The target is a cell surface protein from leotiomyceta.

Target sequence: MSRKPAVIVPLYNYPLTPLTWEPLYKAIVASPDLEFIIVLNPDSGPGKPGNPSPDDNYAREVPKLNALANVCTLGYVRTDYCKRSFTTVCQDVAKYAGWSTHCSSSGLFVQGIFLDETPNEYGTTQASYLHRLGAYIKHAEGIQGRRLVGHIQVLAG

Starting binder sequence: MPKIKDVEPVSASSKDPDPAPLDFNTKDEAEQDAVVEALLYLFKNGYLFGPLYPGDSPLPPPKEGYEYLRLEVEDENGKERTINASVRKA

Backbone model:
Amino acid sequence: MSRKPAVIVPLYNYPLTPLTWEPLYKAIVASPDLEFIIVLNPDSGPGKPGNPSPDDNYAREVPKLNALANVCTLGYVRTDYCKRSFTTVCQDVAKYAGWSTHCSSSGLFVQGIFLDETPNEYGTTQASYLHRLGAYIKHAEGIQGRRLVGHIQVLAG
Amino acid sequence: MPKIKDVEPVSASSKDPDPAPLDFNTKDEAEQDAVVEALLYLFKNGYLFGPLYPGDSPLPPPKEGYEYLRLEVEDENGKERTINASVRKA
């Protein structure tokens, strides 16, 4: 990746229609020298238990994002300062990773995981939690592209 | 990374125990690595997963639609441990 300036976009508004995200797409297309890091949070996570796919509106729109050359999509996962059960957090990761295997639509994937509510200072327990979560994300095939772990909070300017 | 040697179905206890699931509140790194490998195995094989338990733990009745799988996990030194996982096929 070149050293383009980047902006992080917490894209939390639900894409009710094909027009809901259209202003974002126009901004991305108009700004080829800017990298857009898009954080997705469908249903406050990757979807409901027992449903391997996001809903139809996300399934329609996410491929449009992934088709854009200056976009990096991240799936939102909350850790609650490493207090959420490790297994539960890995369930969220596994659901994002499974989008590409459970859905027929090409382009339905995330390129990394955005970890929210991580501690700034932590002991050996939190360090082990985050390191092992990183190992899980790295090896959960289906998160396409960079296998990025962590909170890419790029503060543009 | 540890590896999964064997997987077989197991039954819940006839009682309703309340065991502690495995979690990352210990300093046993070999156990932590085994948990990661178990969860990766379950993902790769199309399972939704719920709580994991130590192999010697009594198992509560599974949630509706779930069953238990016993996973035999071998670490890099050849040491084995057993993890019982609550799972459902996707």

All structures and binding outcomes here are computational predictions, not experimental measurements.

## Variant 1: position 39

Problem: Would the Leu39Ile variant bind the target better or worse than the starting design?

Solution: Far worse, by prediction. In the binder's first helix, Leu39 packs against target Phe86, Thr87, Cys90 and Tyr136. With isoleucine, no reliable complex emerges. The two side chains are equally large and hydrophobic, so shape probably matters: isoleucine branches closer to the backbone.

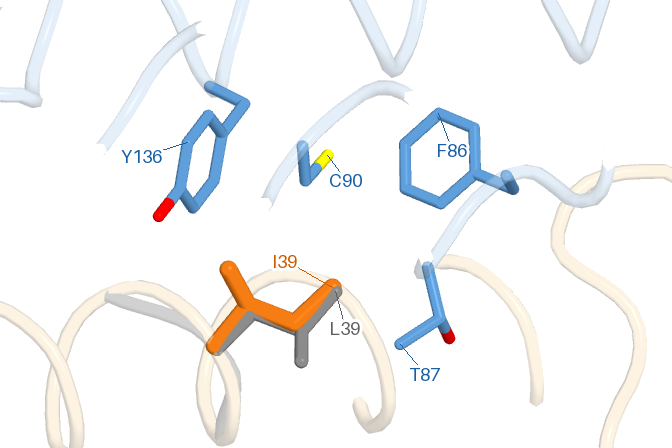
Leu39Ile is overlaid on the earlier pose, with the old side chain gray, the new one orange, and target Phe86, Thr87, Cys90 and Tyr136 blue. Only one of the repeated predictions is pictured each time, with dashes for its possible hydrogen bonds; the discussion ignores those that don't recur across predictions.

## Variant 2: positions 25 and 90

Problem: Could you tell me whether Asn25Glu/Ala90Lys improves affinity for the target?

Solution: No, predicted affinity drops sharply. Binder loop residues Asn25 and Ala90 only graze target Thr125 and His102, respectively. Both become charged, and the binding mode becomes uncertain. Such marginal contacts do not explain the loss.

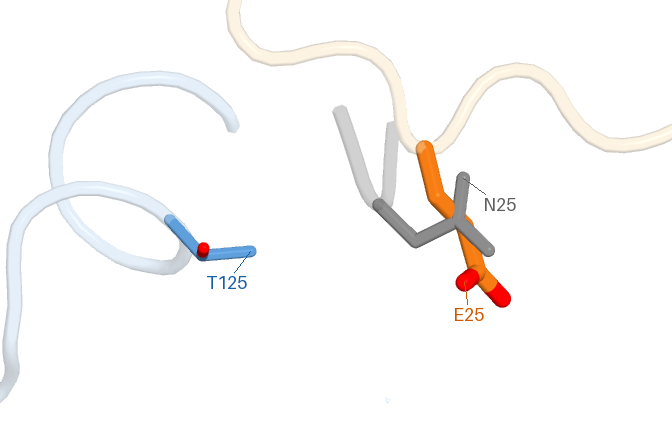
Asn25Glu is overlaid on the earlier pose near target Thr125.

## Variant 3: positions 24 and 52

Problem: Does Phe24Tyr/Leu52Glu confer improved recognition of the target?

Solution: No, modelled recognition worsens greatly. Binder Phe24, in a loop, rests against target Phe86, Tyr129 and Arg132, while Leu52, on the second strand, brushes target Thr87. The variant has no dependable placement. Either the added hydroxyl or the new charge could be unwelcome.

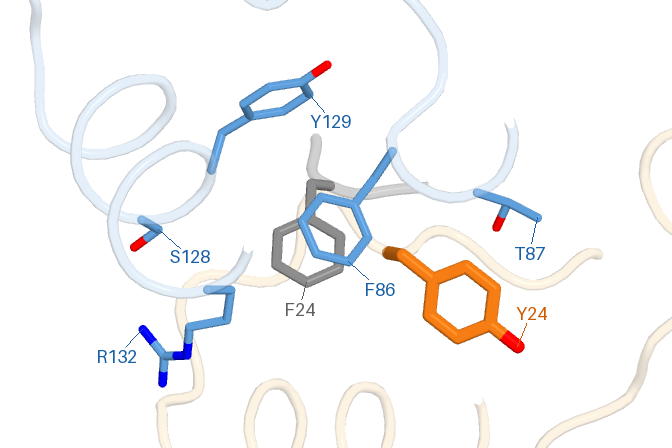
Phe24Tyr is overlaid on the earlier pose beside target Phe86, Tyr129 and Arg132.

## Variant 4: positions 23 and 39

Problem: Would Asp23Pro/Leu39Ile bind better or worse than the starting design?

Solution: Much worse, the prediction says. Binder loop residue Asp23 has no lasting target contact, but Leu39 is again replaced, and again no convincing complex forms. Leu39Ile does this alone, so we learn little about proline.

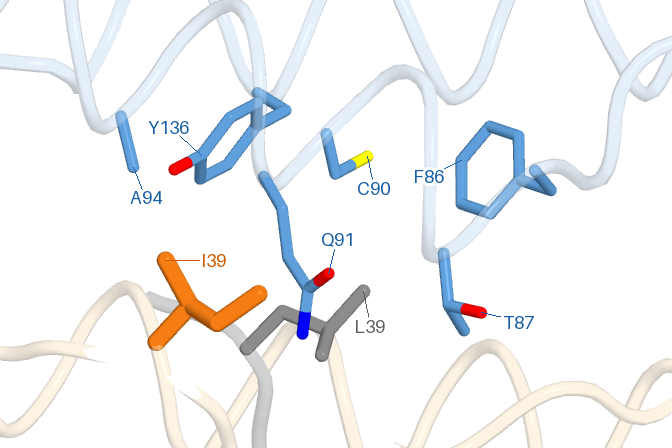
Leu39Ile appears with target Phe86, Thr87, Cys90 and Tyr136.

## Variant 5: positions 40 and 48

Problem: Please tell me whether Leu40Phe/Leu48Ala improves this binder's affinity.

Solution: No, computed affinity falls steeply. Binder Leu40, in the first helix, packs against target Tyr136, His139 and Ala140, and Leu48, on the second strand, meets target Gly50. The variant cannot be placed with confidence. Phenylalanine may crowd its site, or alanine may remove useful packing.

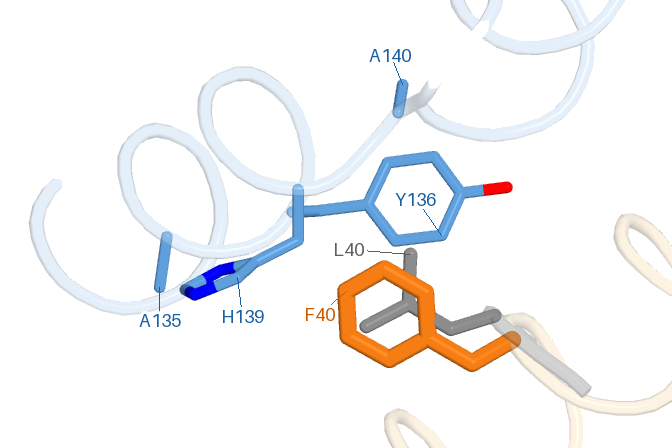
Leu40Phe appears with target Tyr136, His139 and Ala140.

## Variant 6: positions 24 and 40

Problem: Does Phe24Met/Leu40Ile improve recognition of the target?

Solution: Yes, predicted recognition improves, and both mutations carry forward. Binder Met24 keeps phenylalanine's contacts with target Phe86, Tyr129 and Arg132, while Ile40 holds target Tyr136 and His139 but loses Ala140. Binder Asp23 gains hydrogen bonds to target Ser85 and the Phe86 backbone.

The gain comes despite losing binder Glu29's salt bridge to target Arg132 and some packing by binder Val35 and Phe49. Flexible methionine may let the loop settle closer, though neither mutation is tested alone.

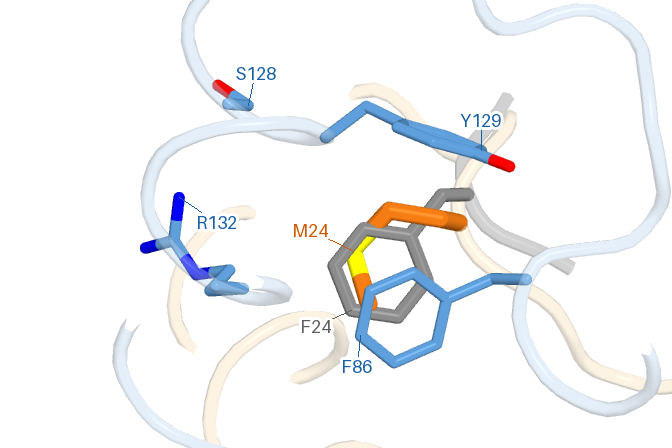
Phe24Met appears with target Phe86, Tyr129 and Arg132.

## Variant 7: position 43

Problem: Would Phe43Gln bind better or worse than the best design so far?

Solution: Better, as modelled, and it is kept. In the first helix, binder Phe43 packs against target Ala94, Ala97, Tyr136 and Ala140. Glutamine gives up Ala97, retains the rest, and reaches target Glu141, hydrogen bonding to its backbone. This site seems to suit a side chain that combines packing with a polar tip.

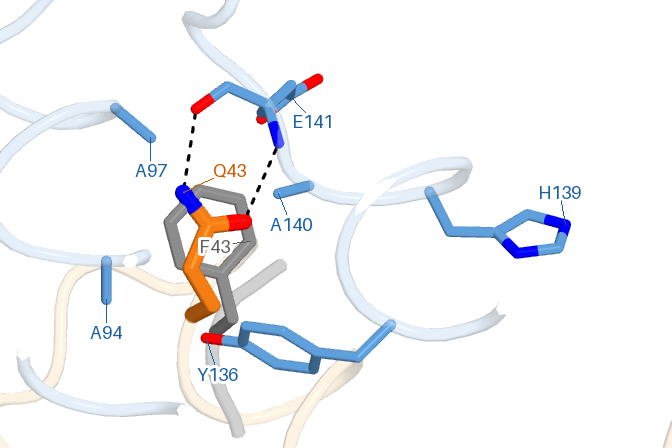
Phe43Gln appears with target Ala94, Ala97, Tyr136, Ala140 and Glu141.

## Variant 8: position 43

Problem: Can you say whether Gln43Arg improves affinity for the target?

Solution: No, expected affinity drops heavily. Binder Arg43 touches target Ala94 and Ala97 and hydrogen bonds to the backbones of Ala97 and Glu141, but loses glutamine's packing on Tyr136, Ala140 and Glu141. Hydrogen bonds apparently cannot make up for the poorer fit of this long, charged side chain. Gln43 stays.

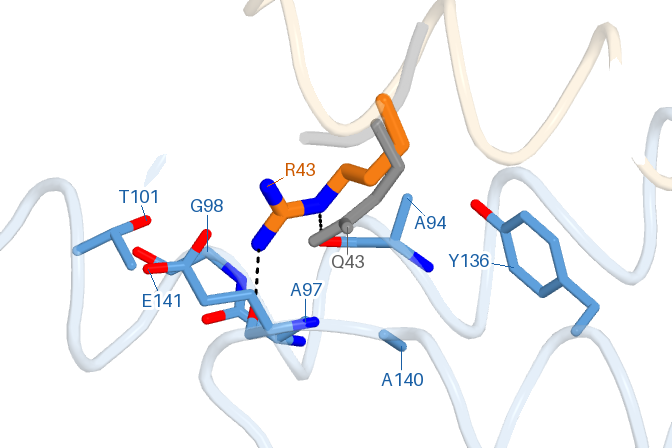
Gln43Arg appears with target Ala94, Ala97, Tyr136, Ala140 and Glu141.

## Variant 9: positions 29 and 40

Problem: Does Glu29Asp/Ile40Leu confer improved recognition?

Solution: Yes, computed recognition improves, and both mutations are adopted. In the first helix, binder Glu29 has only a glancing contact with target Arg132, whereas the shorter Asp29 forms a salt bridge and a backbone hydrogen bond with it. Restoring binder Leu40 recovers target Ala140 alongside Tyr136 and His139. Either change could account for the gain.

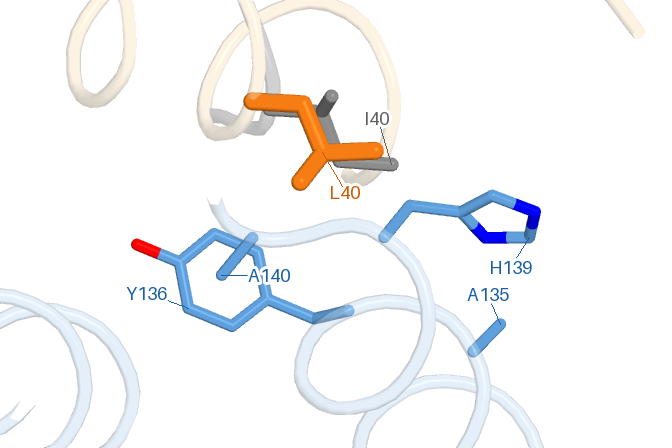
Ile40Leu appears with target Tyr136, His139 and Ala140.

## Variant 10: positions 22 and 52

Problem: Would Leu22Met/Leu52Tyr bind better or worse than the best design so far?

Solution: Far worse, in the model. Both binder leucines skim target Thr87. Met22, in a loop, loses that contact, and Tyr52 only grazes target Phe86 and Thr87. Binder Asn25 gains target Thr125, but binder Asp23's hydrogen bond and Val35's packing with target Phe86 disappear. These peripheral changes may unsettle the grip on Phe86.

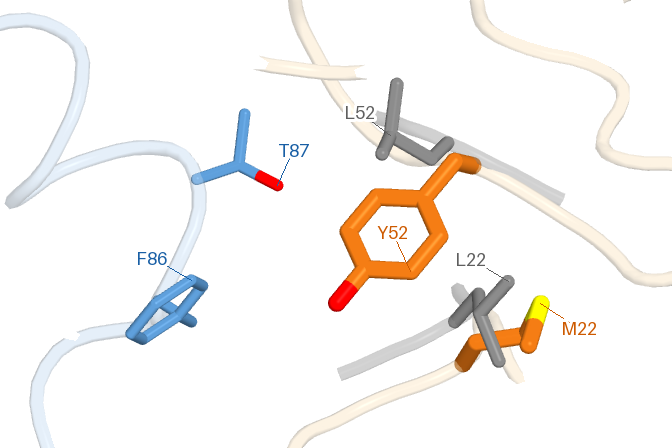
Leu22Met/Leu52Tyr appears with target Phe86 and Thr87.

## Variant 11: position 50

Problem: I'd be obliged if you could tell me whether Gly50Thr improves affinity.

Solution: No, predicted affinity falls sharply. Binder Gly50, on the second strand, scarcely meets target Thr87, yet threonine leaves no trustworthy complex. The contacts offer little explanation. Glycine may permit a backbone shape or close approach that threonine cannot.

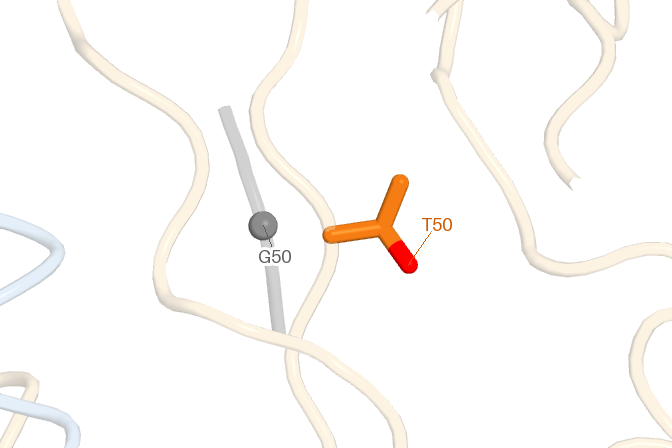
Gly50Thr is overlaid on the earlier pose, with no target residue near enough to draw.

## Variant 12: positions 24 and 90

Problem: Does Met24Ile/Ala90Phe improve recognition of the target?

Solution: No, modelled recognition is about the same, and neither mutation is kept. Binder Ile24 retains target Phe86 but loses Tyr129 and Arg132, while binder Asp23's hydrogen bond and Val35's packing with Phe86 also go. Binder Phe90 finds target Pro52 and His102, where alanine had no stable contact. Binder Asn25 adds target Cys82 and Thr125, and binder Leu48 adds target Lys95. Gains and losses plausibly cancel.

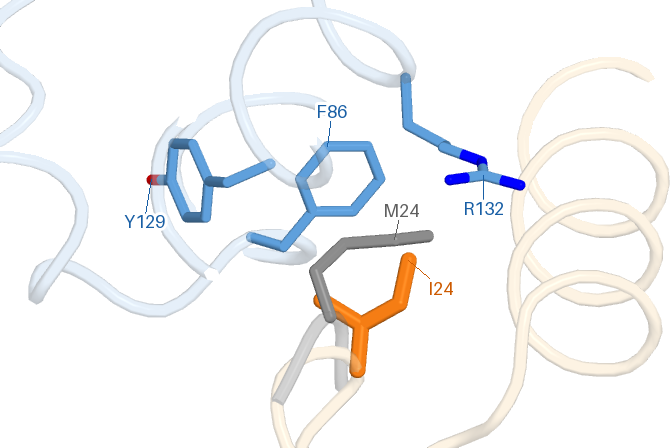
Met24Ile appears with target Phe86, Tyr129 and Arg132.

## Variant 13: positions 39 and 40

Problem: Would Leu39Ala/Leu40Gln bind better or worse than the best design so far?

Solution: Much worse, by prediction. Binder Ala39 loses target Phe86, Thr87 and Cys90, and Gln40 loses target His139 and Ala140, leaving each with only Tyr136. Binder Val36 also loses target Tyr136, while binder Leu52 settles against target Thr87. Shrinking one leucine and making the other polar probably weakens the interface's hydrophobic center.

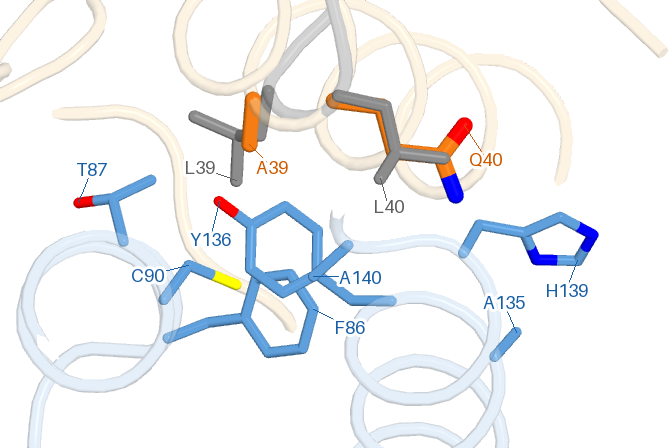
Leu39Ala/Leu40Gln appears with target Phe86, Thr87, Cys90, Tyr136, His139 and Ala140.

## Variant 14: positions 48 and 49

Problem: Could you say whether Leu48Phe/Phe49Leu improves this binder's affinity?

Solution: No, computed affinity drops greatly. On the second strand, binder Phe49 packs against target Thr87, Cys90, Gln91 and Ala94, whereas Leu49 keeps only the backbone hydrogen bond to Gln91. Binder Phe48 meets target Pro49 and Gly50, where leucine only brushed Gln91. Binder Asp23, Met24 and Val35 lose contacts, while Asn25 and Asp29 gain some. Moving the ring one position likely leaves its original site underfilled.

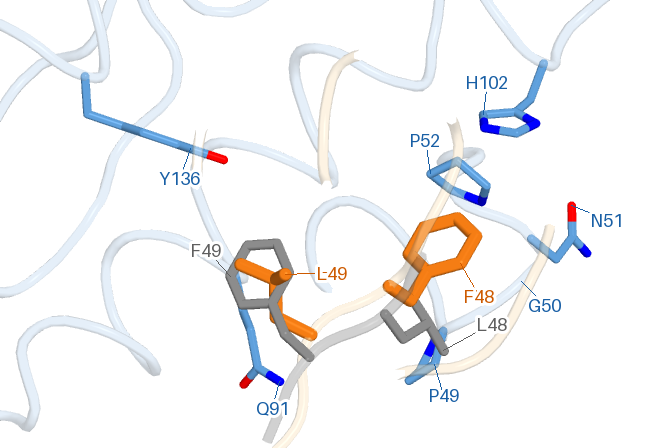
Leu48Phe/Phe49Leu appears with target Pro49, Gly50 and Gln91.

## Variant 15: positions 32 and 33

Problem: Does Gln32Arg/Asp33Glu confer improved recognition?

Solution: No, predicted recognition worsens. In the first helix, binder Gln32 packs against and hydrogen bonds to target Arg132. Arg32 instead bonds to target Ser128 and puts a positive charge near Arg132. Binder Glu33 preserves aspartate's salt bridge to Arg132 and adds packing, but binder Asp29 loses its backbone hydrogen bond and Gln43 loses target Tyr136. Charge repulsion is a plausible cause, though it is not isolated.

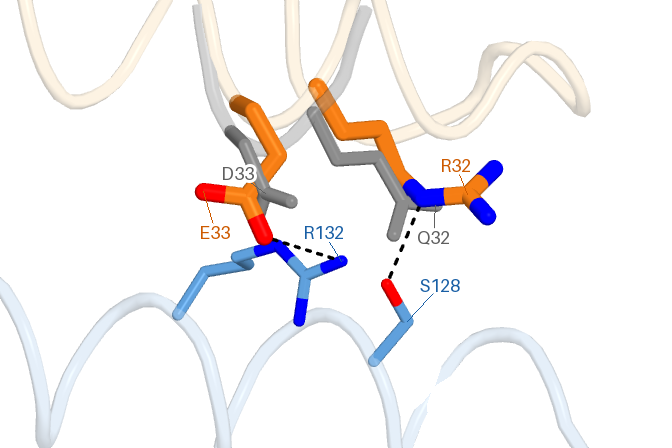
Gln32Arg/Asp33Glu appears with target Ser128 and Arg132.

## What the target wants

The best design overall is variant 9, which differs from the start by Phe24Met/Glu29Asp/Phe43Gln. It is predicted to bind far better than the starting design, with a confidently modelled interface.

Final sequence: MPKIKDVEPVSASSKDPDPAPLDMNTKDDAEQDAVVEALLYLQKNGYLFGPLYPGDSPLPPPKEGYEYLRLEVEDENGKERTINASVRKA

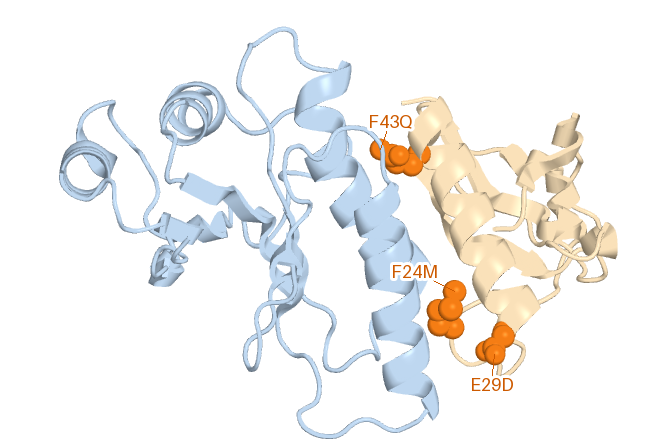
The final complex shows the target in pale blue, the binder in pale orange, and side chains changed from the start as orange spheres.

The predictions favor a hydrophobic center, with binder Val35, Val36, Leu39 and Leu40 covering the target surface around Phe86, Cys90 and Tyr136. Leucine's shape appears important at 39, while 40 tolerates isoleucine. Beside them, the favored design places aromatic Phe49 against target Thr87, Cys90, Gln91 and Ala94, and flexible Met24 against target Phe86, Tyr129 and Arg132.

Around this center, the models favor well-placed polar groups. Binder Asp29, Asp33 and neutral Gln32 surround target Arg132, while binder Asp23, Gln43 and Lys44 hydrogen bond to the target backbone at Phe86, Glu141 and His139, respectively.

On the binder, the predictions argue most directly against isoleucine at 39, arginine at 43 and threonine at 50. Paired mutations also suggest avoiding smaller side chains at 39 and 49, bulky or polar ones at 40, replacements for Leu52, and positive charge beside target Arg132.